Researcher: A phenylalanine on a strand, flanked by valines with glutamates nearby, marks this site on the glycine cleavage system H protein from Phenylobacterium zucineum.

The target is: MRFTKDHEWVALDGDVATIGITAHAAEQLGDVVFVEVPEVGRQVKAGDAFAVVESVKAASDVYAPVTGEVVEANEALSGAPETVNAEPEAGGWFAKVRVADPAELDGLMDKAAYDAFVANS

The starting nanobody is: QVQLQESGGGLVQAGGSLRLSCAGSGRDSIFLIMAWFRQAPGKEREFVSSIQMDSGRTVYRDSVKGRFTIARDNAANAVYLQMNSLKPEDTAVYYCAAQVEGRSLAYWGQGTQVTVSS

Computed backbone of the complex, before any changes:
Amino acid sequence: MRFTKDHEWVALDGDVATIGITAHAAEQLGDVVFVEVPEVGRQVKAGDAFAVVESVKAASDVYAPVTGEVVEANEALSGAPETVNAEPEAGGWFAKVRVADPAELDGLMDKAAYDAFVANS
Amino acid sequence: QVQLQESGGGLVQAGGSLRLSCAGSGRDSIFLIMAWFRQAPGKEREFVSSIQMDSGRTVYRDSVKGRFTIARDNAANAVYLQMNSLKPEDTAVYYCAAQVEGRSLAYWGQGTQVTVSS
Repeated sequence: MRFTKDHEWVALDGDVATIGITAHAAEQLGDVVFVEVPEVGRQVKAGDAFAVVESVKAASDVYAPVTGEVVEANEALSGAPETVNAEPEAGGWFAKVRVADPAELDGLMDKAAYDAFVANS
Repeated sequence: QVQLQESGGGLVQAGGSLRLSCAGSGRDSIFLIMAWFRQAPGKEREFVSSIQMDSGRTVYRDSVKGRFTIARDNAANAVYLQMNSLKPEDTAVYYCAAQVEGRSLAYWGQGTQVTVSS
């Protein structure tokens, strides 16, 4: 699992990356009330805002950590946005992207680097 | 195509009341969650209240609890926001939003202005 400075996680299986927000991000947001996931078929570039999380405290953009095509989106979050709080790094995933350039993952943090990043923030 | 239409905004003195309405259109659409957000000039949009259309479960921003009440009308695909004890800091454009079954993006209305004068 890889991590961004914007608190996204990425889990790669073959050429398909599953993407969500970290447990740290979900805790900082508070109760999630809306989630907008990207549409299947959308082309995204690393750094694009491609999902939105609305909480009782704030709205937060979710940025694509990789470049590619959205091949699956977690539409269950539309009716059960609290899943993001309950299972942020499991059932609370947002989208799956078929990765165009696997070299982009080399720039992402591993777990130890992410934990250090969060501790020093 | 789903559309949301807000109404009921206006000018009111502090301590007064307003009732906002939002009607959702869209034959055969199943509305899952309907909500109110607001945006004051120079500020980011913020959550006000939501209601699950099936269960009736409500959520409120802390600063409006006890003053605002969200209610639903499933037959009309509509929600209402009763705003009591209004304060100048409640001044904003109020947006209706909805999550619809089978759709990735939320739908947003055009907004209705609420102005609370002191």

How do the two meet?

Modeller: That phenylalanine is F34, numbering sequentially along each chain rather than by an antibody scheme. The binder surrounds it with I33 and A35 of CDR1, framework F37, and A97 and Q99 of CDR3. CDR3 also runs along the target's V35 to V37, while binder L32 rests against a helical stretch at target S78 and G79. All structures and changes in binding here are computed, not measured. Each trial starts from the best design so far, the parent.

Researcher: What does the first trial, Q99R in CDR3, do?

Modeller: Predicted affinity rises sharply, making this the parent. Like glutamine, arginine touches the target's F34 and S78 and hydrogen-bonds to the V35 backbone, but it adds a hydrogen bond to S78. Binder R103 loses its backbone bond to S78, while Q52 and S104 gain bonds to target E82 and E39. Arginine's reach and extra donors probably help, though the gain may be spread across the interface.

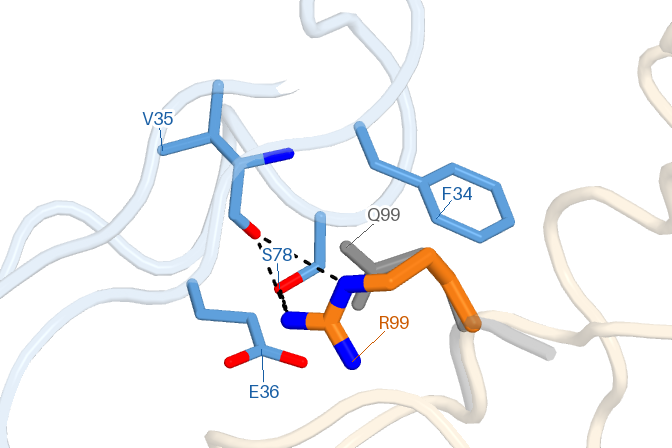
Q99R beside target F34, V35, E36 and S78, with the old side chain gray, the new one orange and target residues blue. The close-ups each come from a single predicted structure, whose polar contacts are dashed; the text goes by what most predictions agree on, which may be fewer bonds.

Researcher: And I33L, in CDR1?

Modeller: Computed binding goes down a long way. Isoleucine touches the target's F34, G79 and P81; leucine misses G79. Binder A35 also loses F34, and Q52 its bond to the G79 backbone. The two side chains are equally large and greasy, so the position of the branch probably matters.

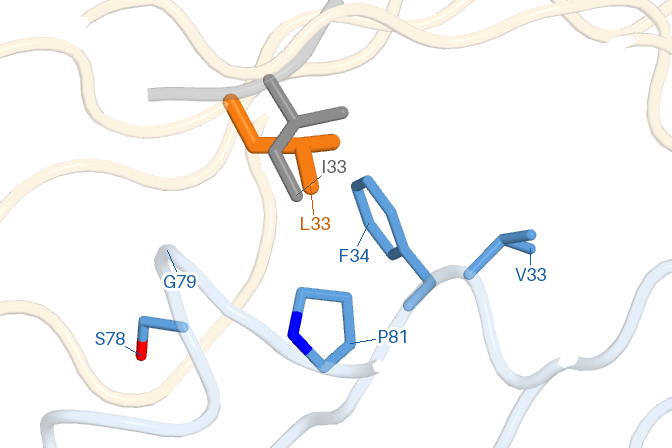
I33L with target V33, F34, S78, G79 and P81.

Researcher: How about I33R together with A106L in CDR3?

Modeller: Predicted affinity is far lower. The nanobody can no longer be placed reliably, so the new contacts are unknown. A charge at position 33 may suit the target's F34 and P81 poorly, but A106 also touched F34, and the two effects can't be separated.

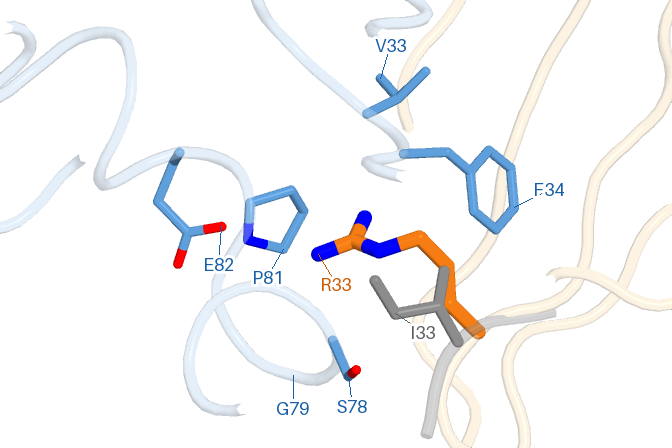
I33R with target V33, F34, S78, G79, P81 and E82.

Researcher: What happens with L32Y in CDR1?

Modeller: It is predicted to bind much more weakly, with no dependable binding arrangement. Leucine lies against the target's S78 and G79, where glycine lets a side chain approach the backbone closely. A rigid aromatic ring may not match that surface.

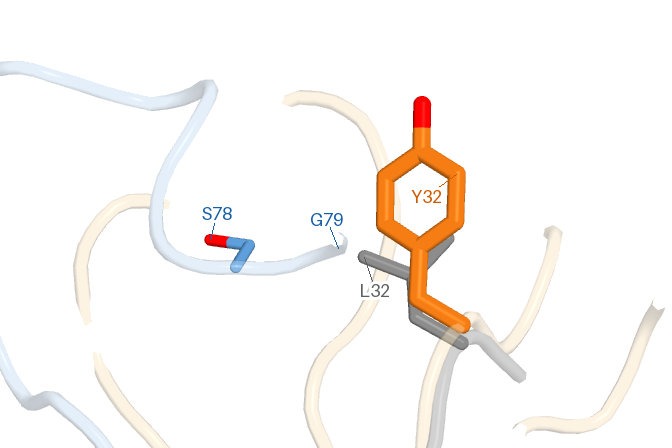
L32Y with target S78 and G79.

Researcher: And S104I, in CDR3?

Modeller: Predicted affinity falls steeply. Serine hydrogen-bonds to the target's E39, whereas isoleucine merely touches it, and neighbouring binder L105 loses contact with target E36. A carboxylate is probably poorly served by a hydrocarbon in place of a donor.

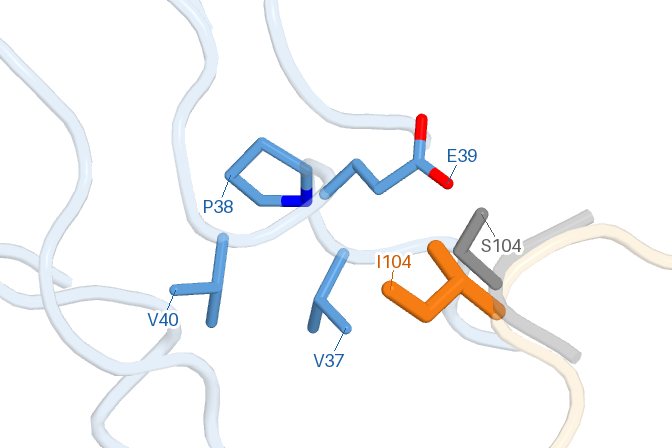
S104I with target V37, P38, E39 and V40.

Researcher: What does R99T give?

Modeller: Computed binding goes down. Threonine still touches the target's F34 and S78, and bonds to the S78 backbone, but arginine's bond to the V35 backbone is gone. So are the binder's bonds to E82 and E39. Threonine seems too short to span from the helix to the strand.

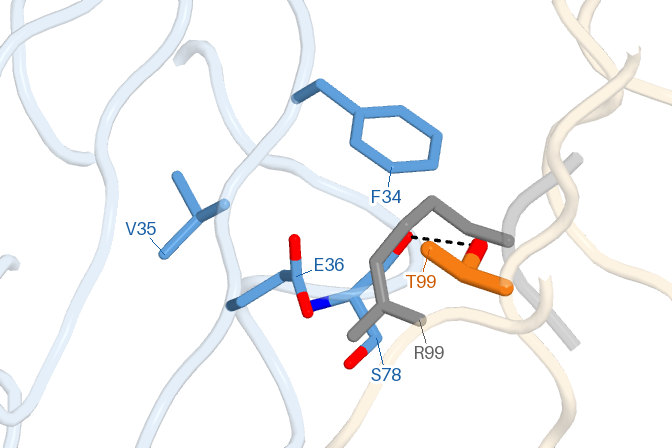
R99T with target F34, V35, E36 and S78.

Researcher: How does S104R fare?

Modeller: Predicted affinity is higher, and the swap is carried forward. In place of serine's bond to the target's E39, arginine forms a salt bridge with E36, bonds to the V37 backbone and lies along V37, P38 and E39. A long, positive donor plausibly suits this acidic stretch, enough to offset losses that include binder R99's bond to S78 and A106's backbone bond to E36.

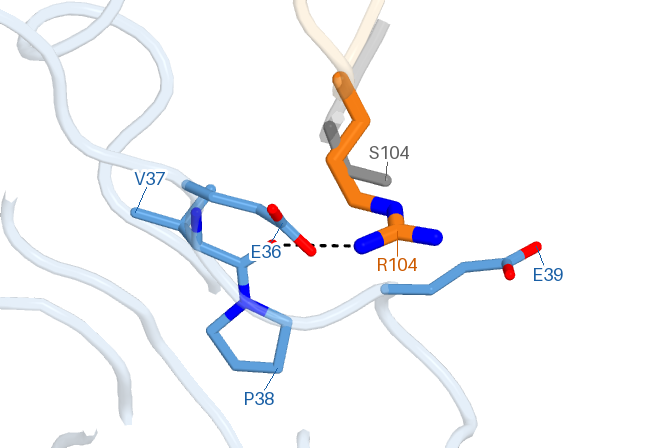
S104R with target E36, V37, P38 and E39.

Researcher: What about R57N in CDR2?

Modeller: Predicted affinity is about the same, so the parent stays. Arginine forms a salt bridge with the target's E82, while asparagine makes no lasting contact. That bridge apparently adds little, perhaps because water competes for both charges.

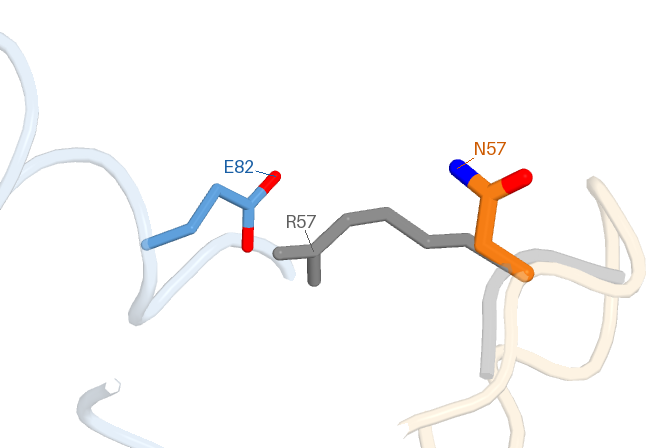
R57N with target E82.

Researcher: And L32N?

Modeller: Computed binding drops heavily, and the complex becomes too uncertain to read. Asparagine roughly shares leucine's outline but is polar, which suggests that the contact with target S78 and G79 needs a nonpolar surface.

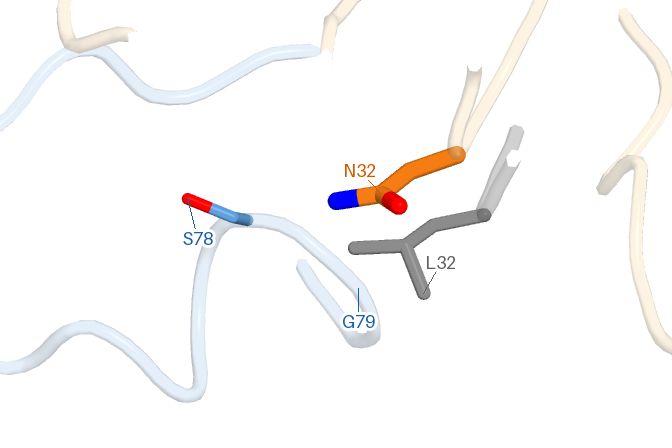
L32N with target S78 and G79.

Researcher: What comes of D54S in CDR2 combined with A106K?

Modeller: The pair is predicted to bind more tightly and joins the parent. Lysine keeps alanine's contact with target F34 and adds a salt bridge to target E54. Binder R99 regains its bond to S78, though R104 loses its bond to the V37 backbone. The binder's position 54 has no consistent contact before or after, but removing its negative charge could help against an acidic site. Neither swap is tested alone, so neither can take the credit.

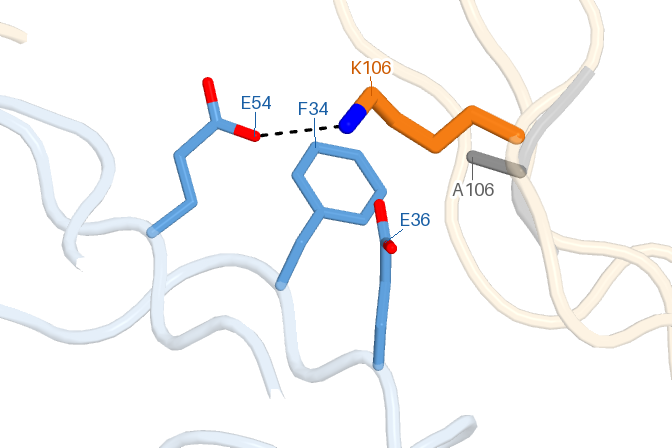
A106K with target F34, E36 and E54.

Researcher: And V59P, in CDR2?

Modeller: Computed binding hardly moves, and valine stays. It touches the target's D31 and V33, while proline keeps only V33. The D31 contact seems dispensable, and either small nonpolar residue appears adequate here.

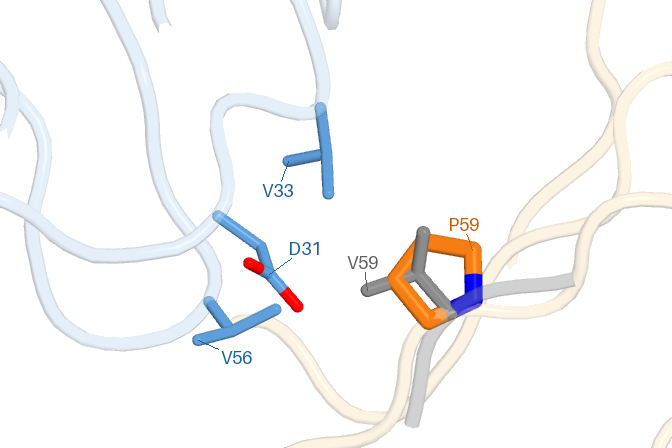
V59P with target D31, V33 and V56.

Researcher: What does proline do in the swap L32P?

Modeller: Predicted affinity is much lower, with no trustworthy placement on the target. Proline lacks leucine's reach toward target S78 and G79 and restricts the backbone, so it may both remove a contact and distort CDR1.

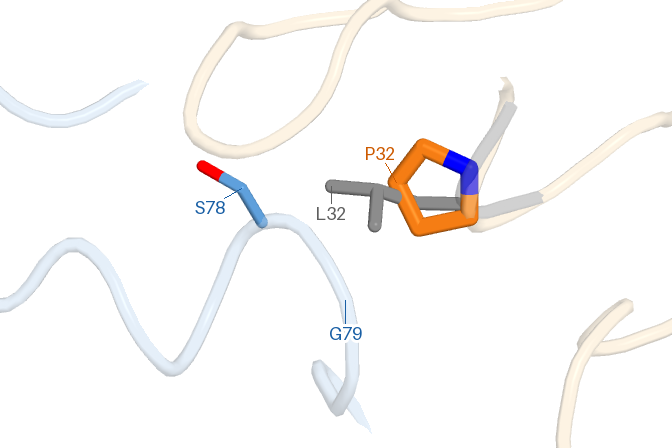
L32P laid onto the parent's pose, with target S78 and G79.

Researcher: How about R99K?

Modeller: Predicted affinity falls a great deal, and the docking is unresolved. Positive charge alone is evidently insufficient. Arginine's flat, branched tip can donate hydrogen bonds in several directions, and lysine's single amine may be unable to serve both the target's V35 backbone and S78.

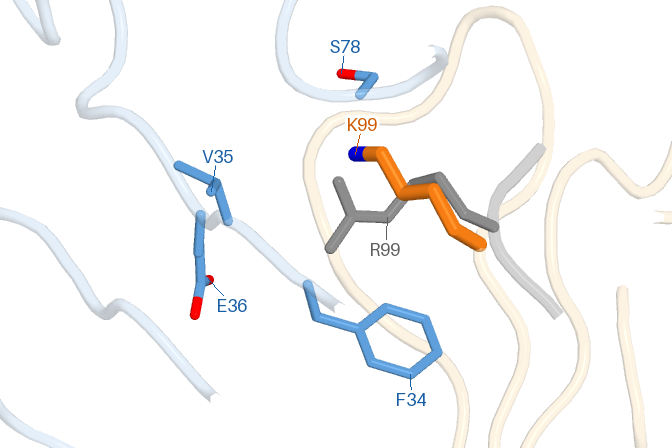
R99K with target F34, V35, E36 and S78.

Researcher: What does I33L do on the present parent?

Modeller: It is again predicted to bind far more weakly, this time without a credible pose. The swaps adopted since don't make leucine acceptable, which supports a specific fit of isoleucine against the target's F34, G79 and P81.

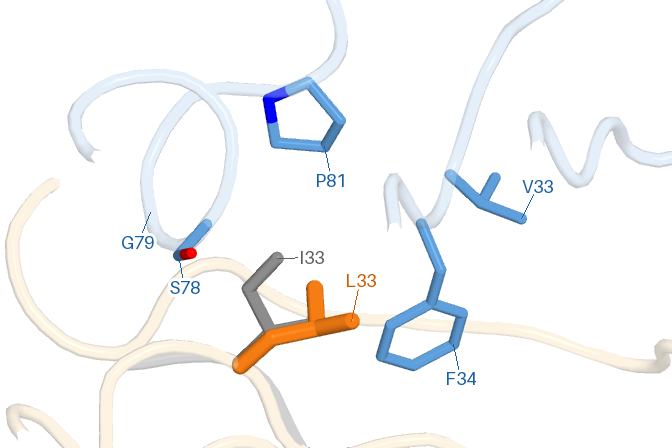
I33L laid onto the parent's pose, with target V33, F34, S78, G79 and P81.

Researcher: And Q52N, in CDR2?

Modeller: Predicted affinity is essentially unchanged, so glutamine remains. It hydrogen-bonds to the target's E82, while the shorter asparagine bonds to the G79 backbone. One polar contact seems to stand in for the other.

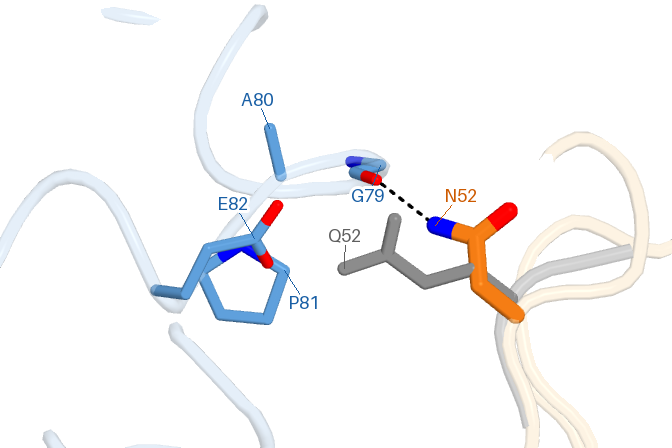
Q52N with target G79, A80, P81 and E82.

Researcher: What about S50W in CDR2 with L105R in CDR3?

Modeller: Computed binding goes down markedly. Serine only grazes the target's V33, and tryptophan presses against V33 and P81. Meanwhile arginine largely gives up leucine's contact with target E36, forming no salt bridge, and binder R99 loses its bond to S78. The ring may crowd the interface, or the leucine may be missed; this trial can't tell which.

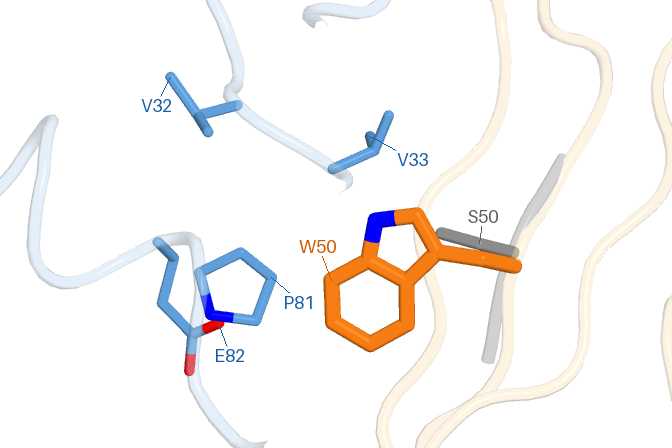
S50W with target V32, V33, P81 and E82.

Researcher: How does R99I turn out?

Modeller: Predicted affinity is lower. Isoleucine keeps contact with the target's F34 and S78, but its side chain can't hydrogen-bond to S78 or the V35 backbone. Binder I33, A35 and F37 also lose touch with F34, so arginine may help seat the surrounding cluster.

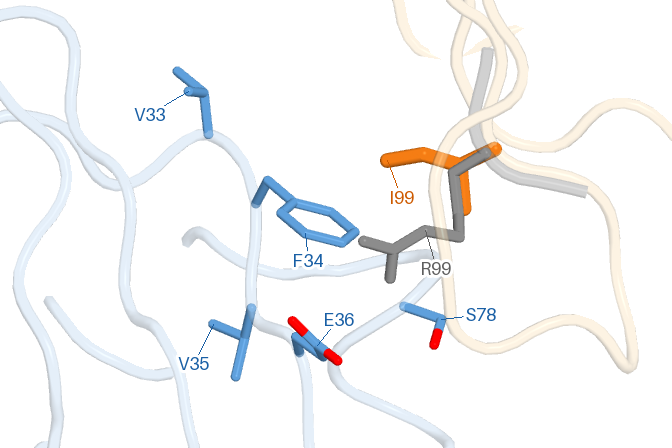
R99I with target V33, F34, V35, E36 and S78.

Researcher: And L32G?

Modeller: Predicted affinity plunges, and the nanobody's position is left in doubt. Glycine has no side chain to lay against target S78 and G79, and it may loosen CDR1. Together with tyrosine, asparagine and proline, this suggests that leucine's size and nonpolar character both count.

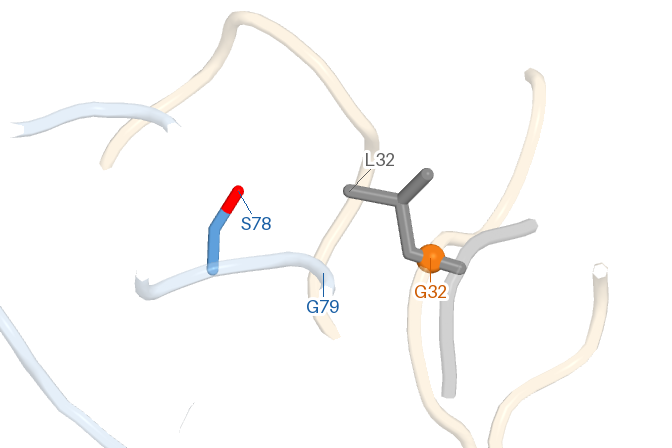
L32G with target S78 and G79.

Researcher: What does I33Q do?

Modeller: It is predicted to bind much more weakly, with no convincing complex to inspect. A flexible, polar amide is probably a poor substitute for isoleucine between the target's F34 and P81, rings that offer it little hydrogen bonding.

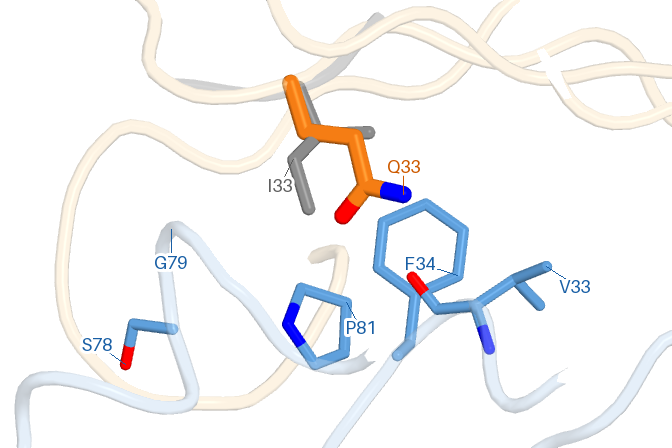
I33Q laid onto the parent's pose, with target V33, F34, S78, G79 and P81.

Researcher: Which design is best overall?

Modeller: The one from trial 10, carrying Q99R, S104R, D54S and A106K. Its predicted affinity is far higher than the start's, and its interface is modelled with confidence.

Its sequence is: QVQLQESGGGLVQAGGSLRLSCAGSGRDSIFLIMAWFRQAPGKEREFVSSIQMSSGRTVYRDSVKGRFTIARDNAANAVYLQMNSLKPEDTAVYYCAARVEGRRLKYWGQGTQVTVSS

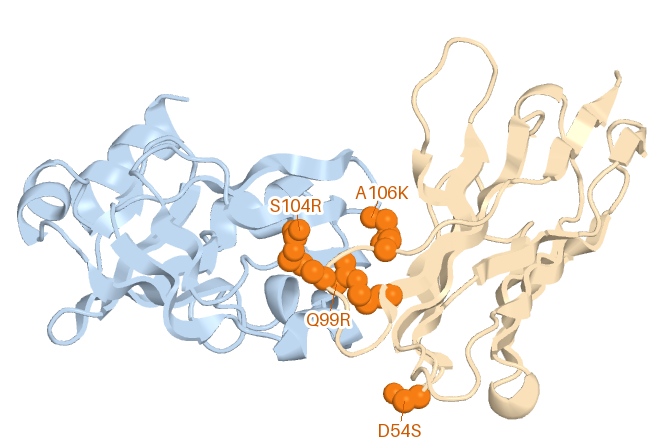
The whole final complex, with the target pale blue, the binder pale orange and side chains that differ from the start as orange spheres.

Researcher: So what does this target want from a binder?

Modeller: The predictions favor a close nonpolar fit around the target's F34 and against its S78 to P81 stretch. That means leucine at binder position 32 and isoleucine at 33, where every replacement tried comes with a large predicted loss. Binder A35 and F37 also flank F34, and F47 covers target V33 and V56, though these go untested. At position 99 they favor arginine, which lies against F34 while bonding to the V35 backbone and S78.

Near the target's glutamates, they favor well-placed positive side chains: arginine at binder 104, although its contacts aren't firm in the final model, and lysine at 106 reaching E54, supported only together with D54S. Binder positions 52, 57 and 59 each tolerate the swap tried.

They argue against reshaping positions 32 and 33, isoleucine at 104, and combining S50W with L105R. Position 99 should avoid short side chains and lysine, since even against this acidic site, charge seems to help only when the shape fits too.